Engineer: The target is a C40 family peptidase from Dialister: MLENKDFTDLLGIPFDKVKCWELVQEVYRRNHVHLPNYDEIPCIGEKYKYTGFAPVKEPSEGDICVYDLLGHGVDHAAVYLGNNMIIHATVPNGVCIERFSRYRPRLKGVYRYGNTRH

The starting nanobody, numbered sequentially along its chain, is: QVQLVESGGGLVQAGGSLRLSCAASGSSIRLAIMGWYRQAPGKQREVVATSARSGRIIYADSVKGRFTISRDNDKNTVDLQMNNLKPEDTADYYCRAIRLDSEGLTVDYWGQGTQVTVSS

Predicted starting complex, target first:
């Protein structure tokens, strides 16, 4: 899925410089896809219908994972890298690569860009 | 395991200069992203400058043109040259090293910090 997976220069960029959706946009931009700016993550489902994303049940490399980290609705996004890993921008650590399974209890959806699955 | 020790902090008059040094031990910094961060009393820790192994350097807007980050992979150090210091640069300054483990997960290391005080 991802032609370019080299994101090591992004690691550690603090959240106030690169927020969670901005990180998703940068991963996709490096793979020649320009995602629109969204002001809030809670709009992802309807906007993804209009931007060529489809919901999927299990993540594959390049899929966007969305989360409710604080319990008040979807507030976070990450890109699945495969092998139980995500890249995301976090408040405490900035941009980092962590285990997908660590955040699974907060997972609210997984979305795939491009051809819609039937 | 990586250990990071900062040095070079102190009291300096506004307009002056300081050079901070971060010595790493336990592992090479060659493949790490190295950075300087600062935290003023009552504020959140913020980035000052970062140096990736690729040569990419990022500075906070407030320090561009005044501060220079440099790394020395042979000495295993990363330095921060701070020129034209201002009272708002007063903070604890921390060295950070970011590596990937063998599985590709982020591992993060921080120093204990060095205090910089800029008097007016």
């Amino acid at each position: 899925m991802l032609e370019n997976k080299d994101f090591t220069d992004l690691l550690g960029i603090p959240f106030d410089k690169v927020k969670c959706w901005e990180l998703v946009q940068e991963v996709y931009r490096r793979n020649h896809v320009h995602l629109p700016n969204y002001d809030e993550i809670p709009c992802i489902g309807e906007k993804y219908k209009y931007t060529g994303f489809a919901p999927v049940k299990e993540p594959s490399e390049g899929d966007i994972c969305v989360y409710d980290l604080l319990g008040h609705g979807v507030d976070h996004a990450a890109v699945y890298l495969g092998n139980n890993m995500i890249i995301h921008a976090t408040v405490p650590n900035g941009v980092c690569i962590e285990r997908f399974s660590r955040y699974r209890p907060r997972l609210k959806g997984v979305y795939r860009y491009g051809n819609t699955r039937h | 395991q990586v250990q990071l020790v900062e040095s070079g902090g102190g009291l300096v008059q506004a307009g002056g200069s300081l050079r901070l040094s971060c010595a790493a031990s336990g592992s090479s910094i060659r493949l790490a992203i190295m950075g300087w961060y600062r935290q003023a009393p009552g504020k959140q820790r913020e980035v000052v400058a970062t140096s990736a192994r690729s040569g990419r350097i990022i500075y906070a807007d407030s320090v561009k043109g005044r501060f220079t980050i440099s790394r020395d992979n042979d000495k295993n150090t990363v330095d921060l040259q701070m020129n034209n210091l201002k009272p708002e640069d007063t903070a604890d300054y921390y060295c950070r090293a970011i590596r990937l483990d063998s599985e590709g997960l982020t591992v993060d290391y921080w120093g204990q910090g060095t205090q910089v005080t800029v008097s007016s």

Analyst: All structures and binding effects here are computed predictions, not measurements.

Engineer: What happens with I33Y in the binder's CDR1 and G104A in its CDR3?

Analyst: Predicted affinity falls. I33 rests against target L11, and G104 grazes target M85 and I97. With both enlarged, the model finds no reliable pose, and either mutation could be responsible.

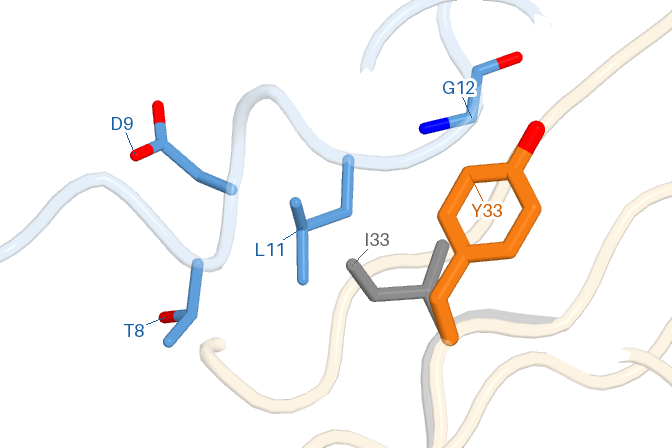
I33Y overlaid on the earlier pose, with the old side chain gray, the new one orange, and target T8, D9, L11 and G12 blue. Here and below, any dashes link polar atoms that lie close in one sampled model; the text counts only contacts that most of the models share.

Engineer: What about I33F alone?

Analyst: It is predicted to be neutral, so the starting design remains the incumbent. Phenylalanine keeps the contact with target L11 and adds G12, while binder I58 picks up target K17. An aromatic ring fits here, but the extra contacts bring no evident gain.

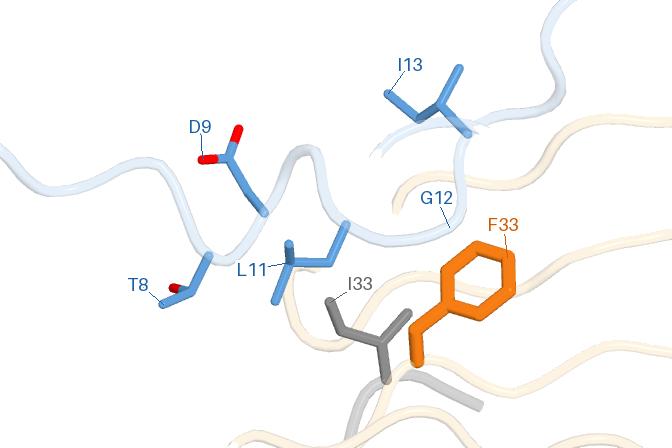
I33F beside target T8, D9, L11, G12 and I13.

Engineer: And G104I with D108R, both in CDR3?

Analyst: That variant is far less likely to bind, by the model. G104 only brushes target M85 and I97, as D108 does target N93, and the mutant cannot be placed with confidence. Lost glycine flexibility or the charge reversal might disturb the loop.

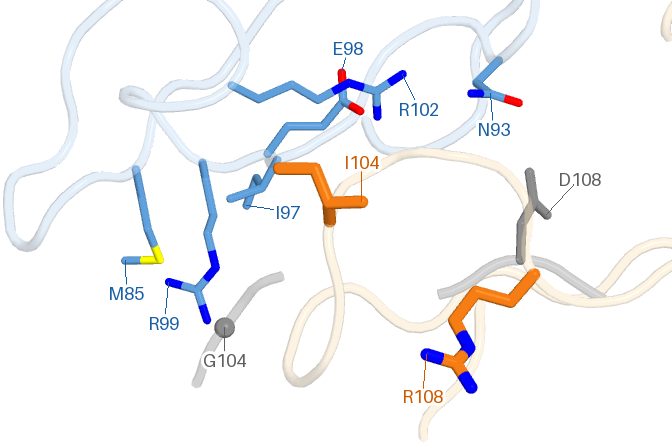
G104I and D108R overlaid on the earlier pose, near target M85, N93 and I97.

Engineer: How does I33V do with T106E in CDR3?

Analyst: The pair is computed to be strongly unfavorable. I33 touches target L11, while T106 lies against target C96 and hydrogen bonds to the backbone of target I97. No dependable pose remains. A longer, charged glutamate may suit that close backbone pairing poorly, though its effect is not isolated.

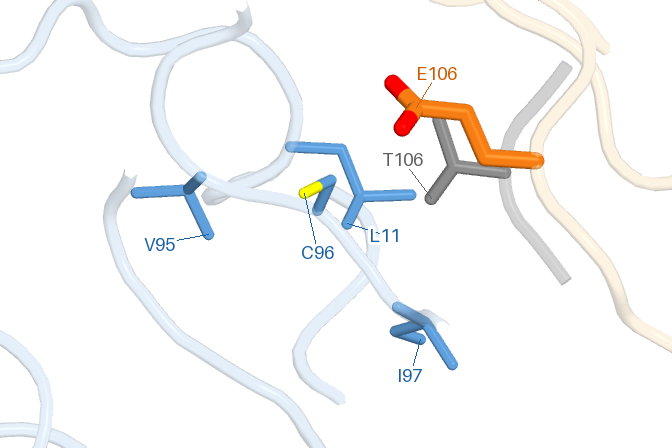
T106E overlaid on the earlier pose, with target L11, V95, C96 and I97.

Engineer: What do R96Q and G104Y do in CDR3?

Analyst: Predicted affinity falls steeply, leaving no credible complex. R96 hydrogen bonds to the target backbone at G12 and N93, which a shorter glutamine may not reach. Tyrosine also puts a large ring where glycine just skims target M85 and I97. Either could matter.

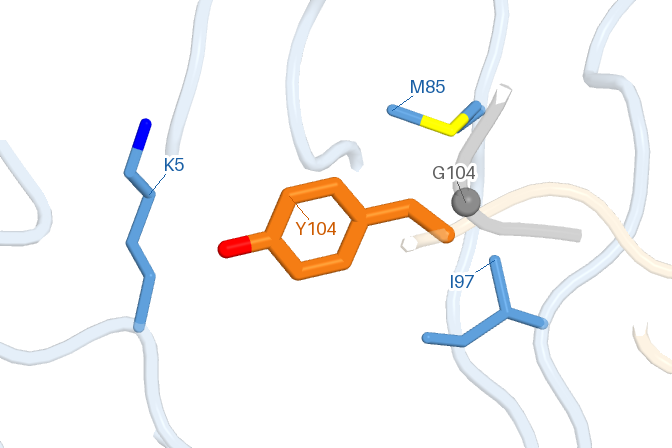
G104Y with target K5, M85 and I97.

Engineer: And the CDR3 neighbors L105W and T106V?

Analyst: Together they are predicted to be highly deleterious. L105 nestles among target M85, I97, E98 and R99, and T106 pairs with the target backbone at I97. The new pose is uncertain. Tryptophan may be too bulky, and valine keeps threonine's shape but lacks its hydrogen-bonding hydroxyl.

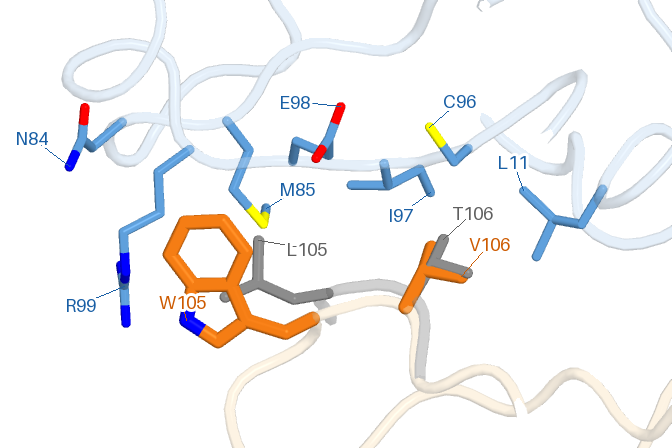
L105W and T106V overlaid on the earlier pose, near target M85 and C96 through R99.

Engineer: What does I33S do?

Analyst: Predicted affinity rises, and this becomes the incumbent. Serine only grazes target T8 and L11, giving up isoleucine's packing. However, binder L100 gains contacts with target T8 and I97, and binder I58 with target K17. The smaller side chain may let the surrounding surface settle closer.

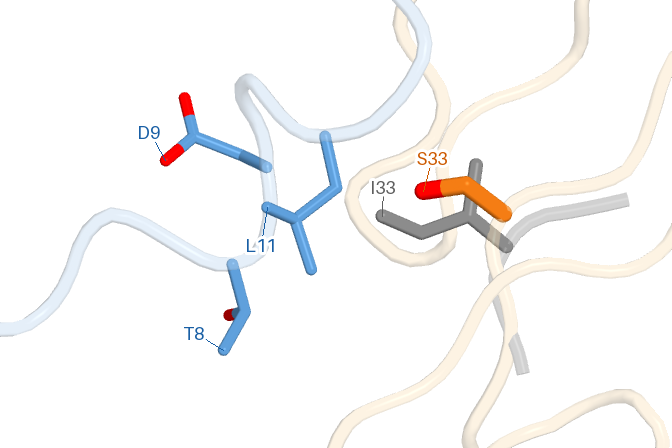
I33S beside target T8, D9 and L11.

Engineer: On that background, what about L100G in CDR3?

Analyst: By the model, binding becomes much less likely. L100 spans target T8, L11 and I97, and without its side chain no reliable pose emerges. This single mutation suggests that the leucine's hydrophobic packing matters, although glycine could also loosen the loop.

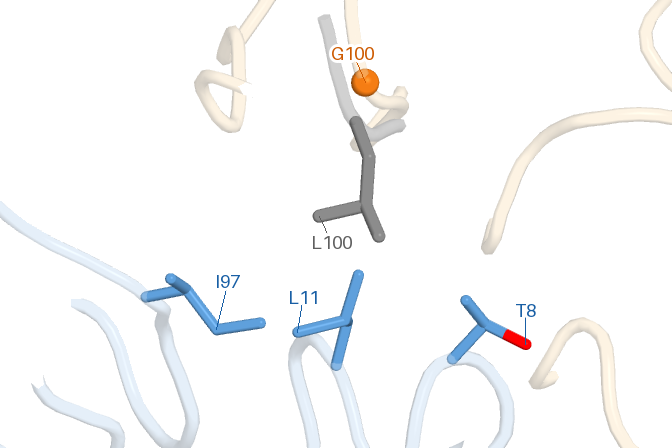
L100G overlaid on the earlier pose, with target T8, L11 and I97.

Engineer: How about S54T in CDR2 with G104Y?

Analyst: The combination is computed to be very unfavorable. S54 lightly touches target D9, G104 skims target M85 and I97, and the variant has no trustworthy placement. Replacing G104 is a recurring suspect, but S54T may contribute.

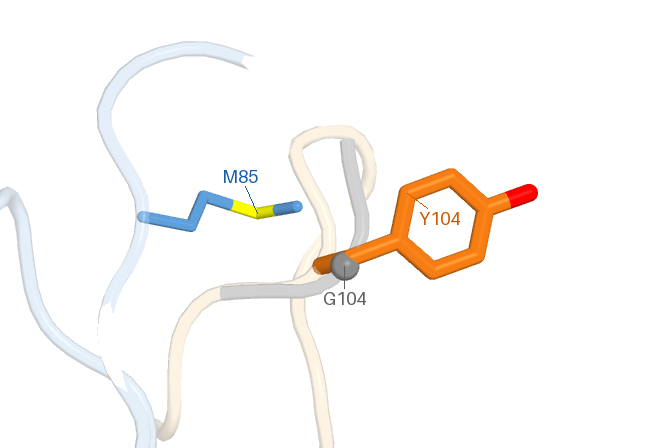
G104Y beside target M85.

Engineer: And E103D with G104S in CDR3?

Analyst: Predicted affinity drops sharply. E103 forms a salt bridge with target R99, and G104 sits close to target M85. Aspartate keeps the charge with less reach, while serine restricts the backbone more than glycine. With no convincing pose, both explanations stay open.

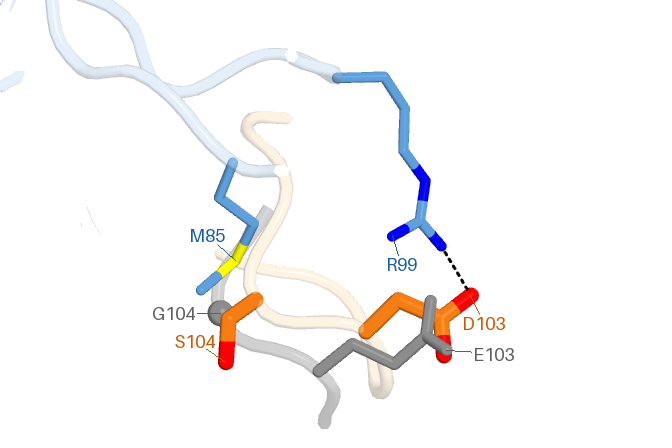
E103D and G104S with target M85 and R99.

Engineer: What happens with R56Y in CDR2?

Analyst: It is predicted to be deleterious. R56 makes a salt bridge with target D9, despite lying near the positive target R30. Tyrosine holds no lasting contact, so the bridge appears to be worth more than relief from that repulsion.

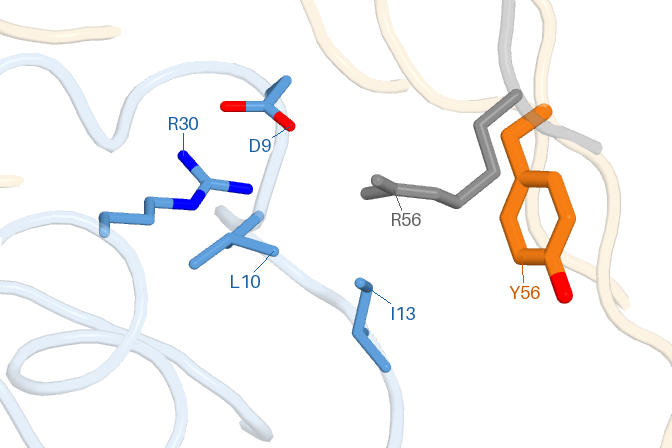
R56Y with target D9, L10, I13 and R30.

Engineer: What about I29V in CDR1 with I58T in CDR2?

Analyst: This design is more likely to bind, by the model, and both mutations join the incumbent. Position 29 has no stable target contact before or after. Position 58 shifts from target I13 and K17 to P14 and K17, while binder T50 gains packing against target P14, and binder R96 against target N93. A smaller, more polar threonine may sit better beside the lysine, but the trial does not separate the mutations.

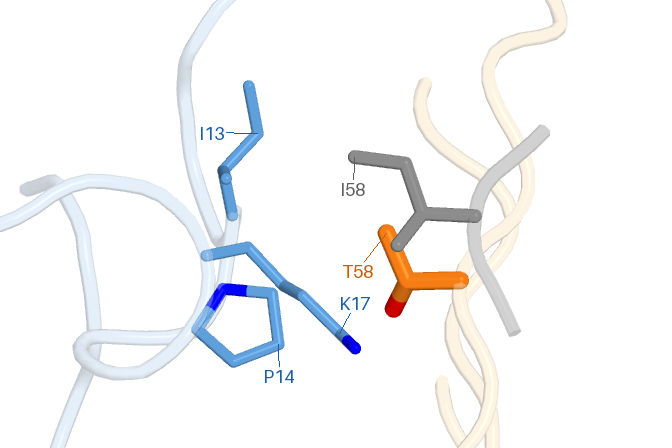
I58T beside target I13, P14 and K17.

Engineer: And G104A by itself?

Analyst: It is computed to be strongly unfavorable. Glycine hardly touches target M85 and I97, yet one added methyl leaves the model without a reliable pose. Those light contacts do not explain the loss. The loop probably needs glycine's backbone freedom or small size, which fits every earlier trial that replaces it.

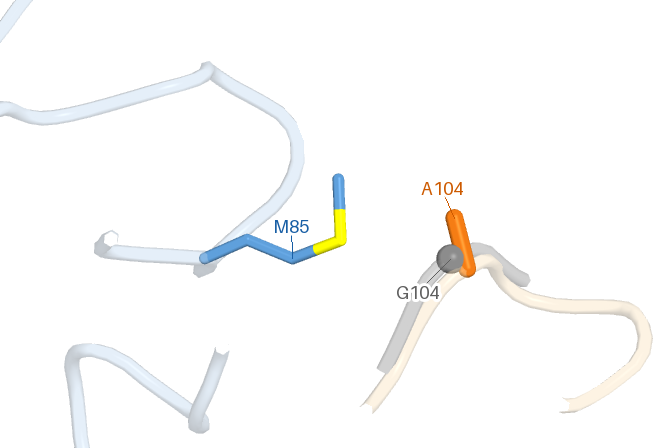
G104A beside target M85.

Engineer: How does S33R do with R96S?

Analyst: The pair is predicted to be beneficial and is carried forward. By this stage, S33 hydrogen bonds to the backbone of target L11. R33 bonds to the backbones of both target D9 and L11 and lies against G12. Meanwhile, S96 gives up arginine's hydrogen bond and packing at target N93. Binder A32 gains target L11, and binder L100 loses target T8. Arginine's reach and multiple donors plausibly suit this exposed backbone, though the gain belongs to the pair.

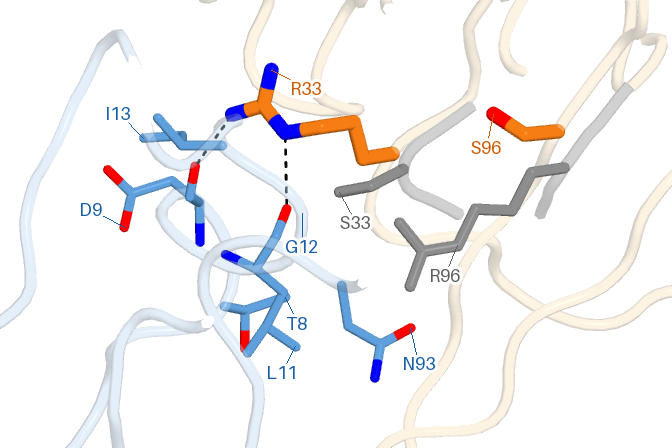
S33R and R96S with target D9, L11, G12 and N93.

Engineer: What about A52S in CDR2 together with S96R?

Analyst: Predicted affinity falls a long way. A52 only brushes target D9, and S96 has no persistent target contact, yet the variant cannot be confidently placed. The old contacts offer little explanation.

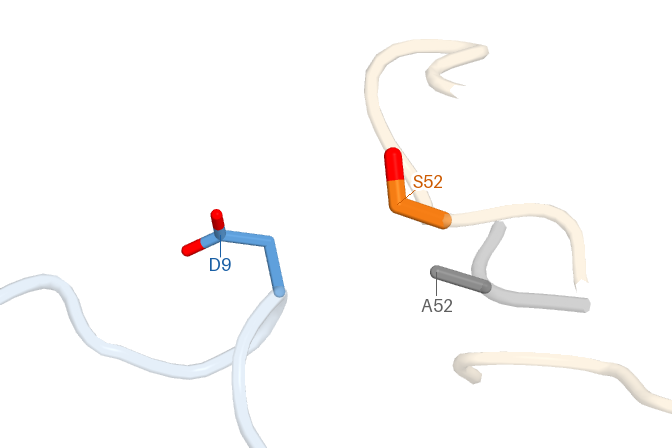
A52S beside target D9.

Engineer: And R33V with T58I?

Analyst: The model makes this variant much less likely to bind. Valine touches target L11 but loses arginine's backbone hydrogen bonds. I58 merely grazes target I13 and P14, where threonine sits against P14 and K17. Binder A32 loses target L11, although binder L100 regains target T8. The missing hydrogen bonds are a plausible cause, but both sites change.

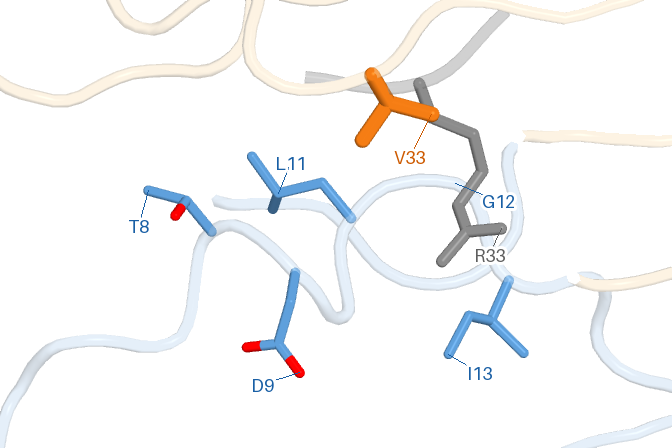
R33V with target T8, D9, L11, G12 and I13.

Engineer: What does S96R do alone?

Analyst: It is predicted to be severely deleterious. A serine with no steady contact becomes an arginine, and no dependable pose remains. Earlier incumbents accommodate R96, so context seems to matter. R33 and R96 each reach target G12 in different designs, and together they may crowd or repel one another.

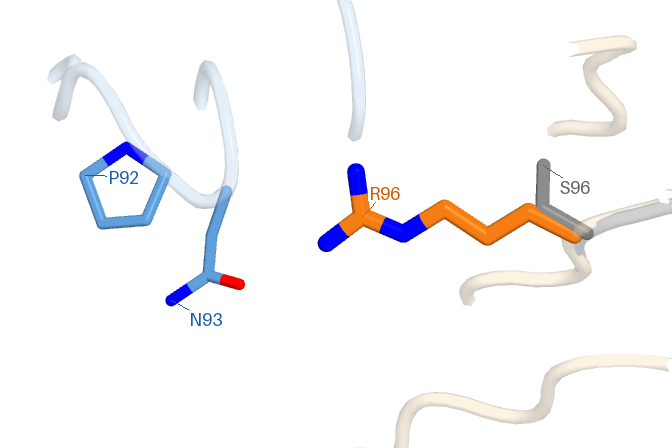
S96R overlaid on the earlier pose, with target P92 and N93.

Engineer: How about R33A with T58V?

Analyst: Predicted affinity falls sharply. Alanine scarcely reaches target L11 and loses the hydrogen bonds, and binder A32 also loses that leucine. Valine still covers target P14 and K17 and adds I13. That points toward the loss of R33, without isolating it.

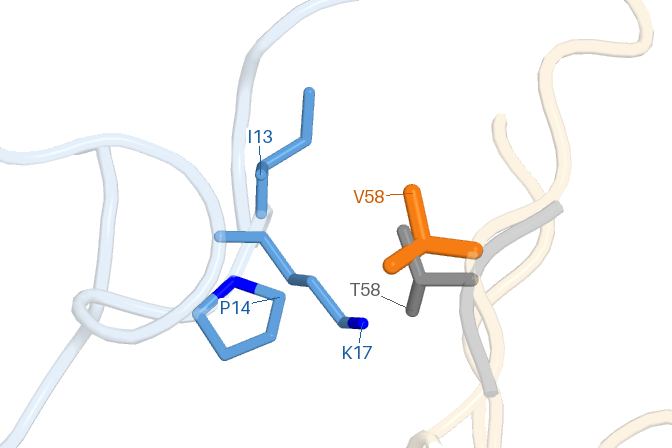
T58V beside target I13, P14 and K17.

Engineer: Which design comes out best overall?

Analyst: The incumbent carrying I29V, I33R, I58T and R96S relative to the start. It is far more likely to bind than the starting design, by the model, and its interface is confidently predicted.

Its sequence is: QVQLVESGGGLVQAGGSLRLSCAASGSSVRLARMGWYRQAPGKQREVVATSARSGRITYADSVKGRFTISRDNDKNTVDLQMNNLKPEDTADYYCSAIRLDSEGLTVDYWGQGTQVTVSS

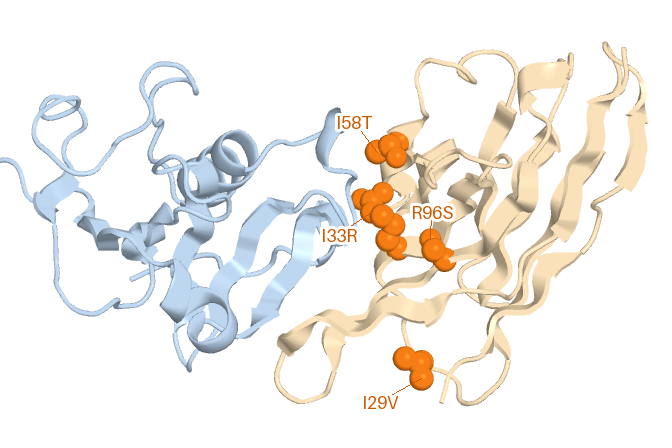
The final complex, with the target pale blue, the binder pale orange and the side chains that differ from the start as orange spheres.

Engineer: What does this target want from a binder?

Analyst: The predictions favor nonpolar cover for target L11, supplied by binder A32, I98, L100 and T106. They also favor keeping the CDR3 stretch in which E103 pairs with target R99, G104 stays glycine, L105 lies across target M85 and I97, and T106 bonds to the target backbone. Of these, only L100 and G104 are tested singly.

Around target D9 through G12, they favor long, positive hydrogen-bond donors: binder R56 for the salt bridge, and R33 for the backbone, accompanied by a small serine at 96. Target P14 meets binder V47, T50 and T58, while target K17 meets binder T58, the Y59 backbone and the acidic D61.

The predictions argue against giving binder position 104 a side chain, stripping L100, trading R56 for tyrosine, or placing arginines at both 33 and 96.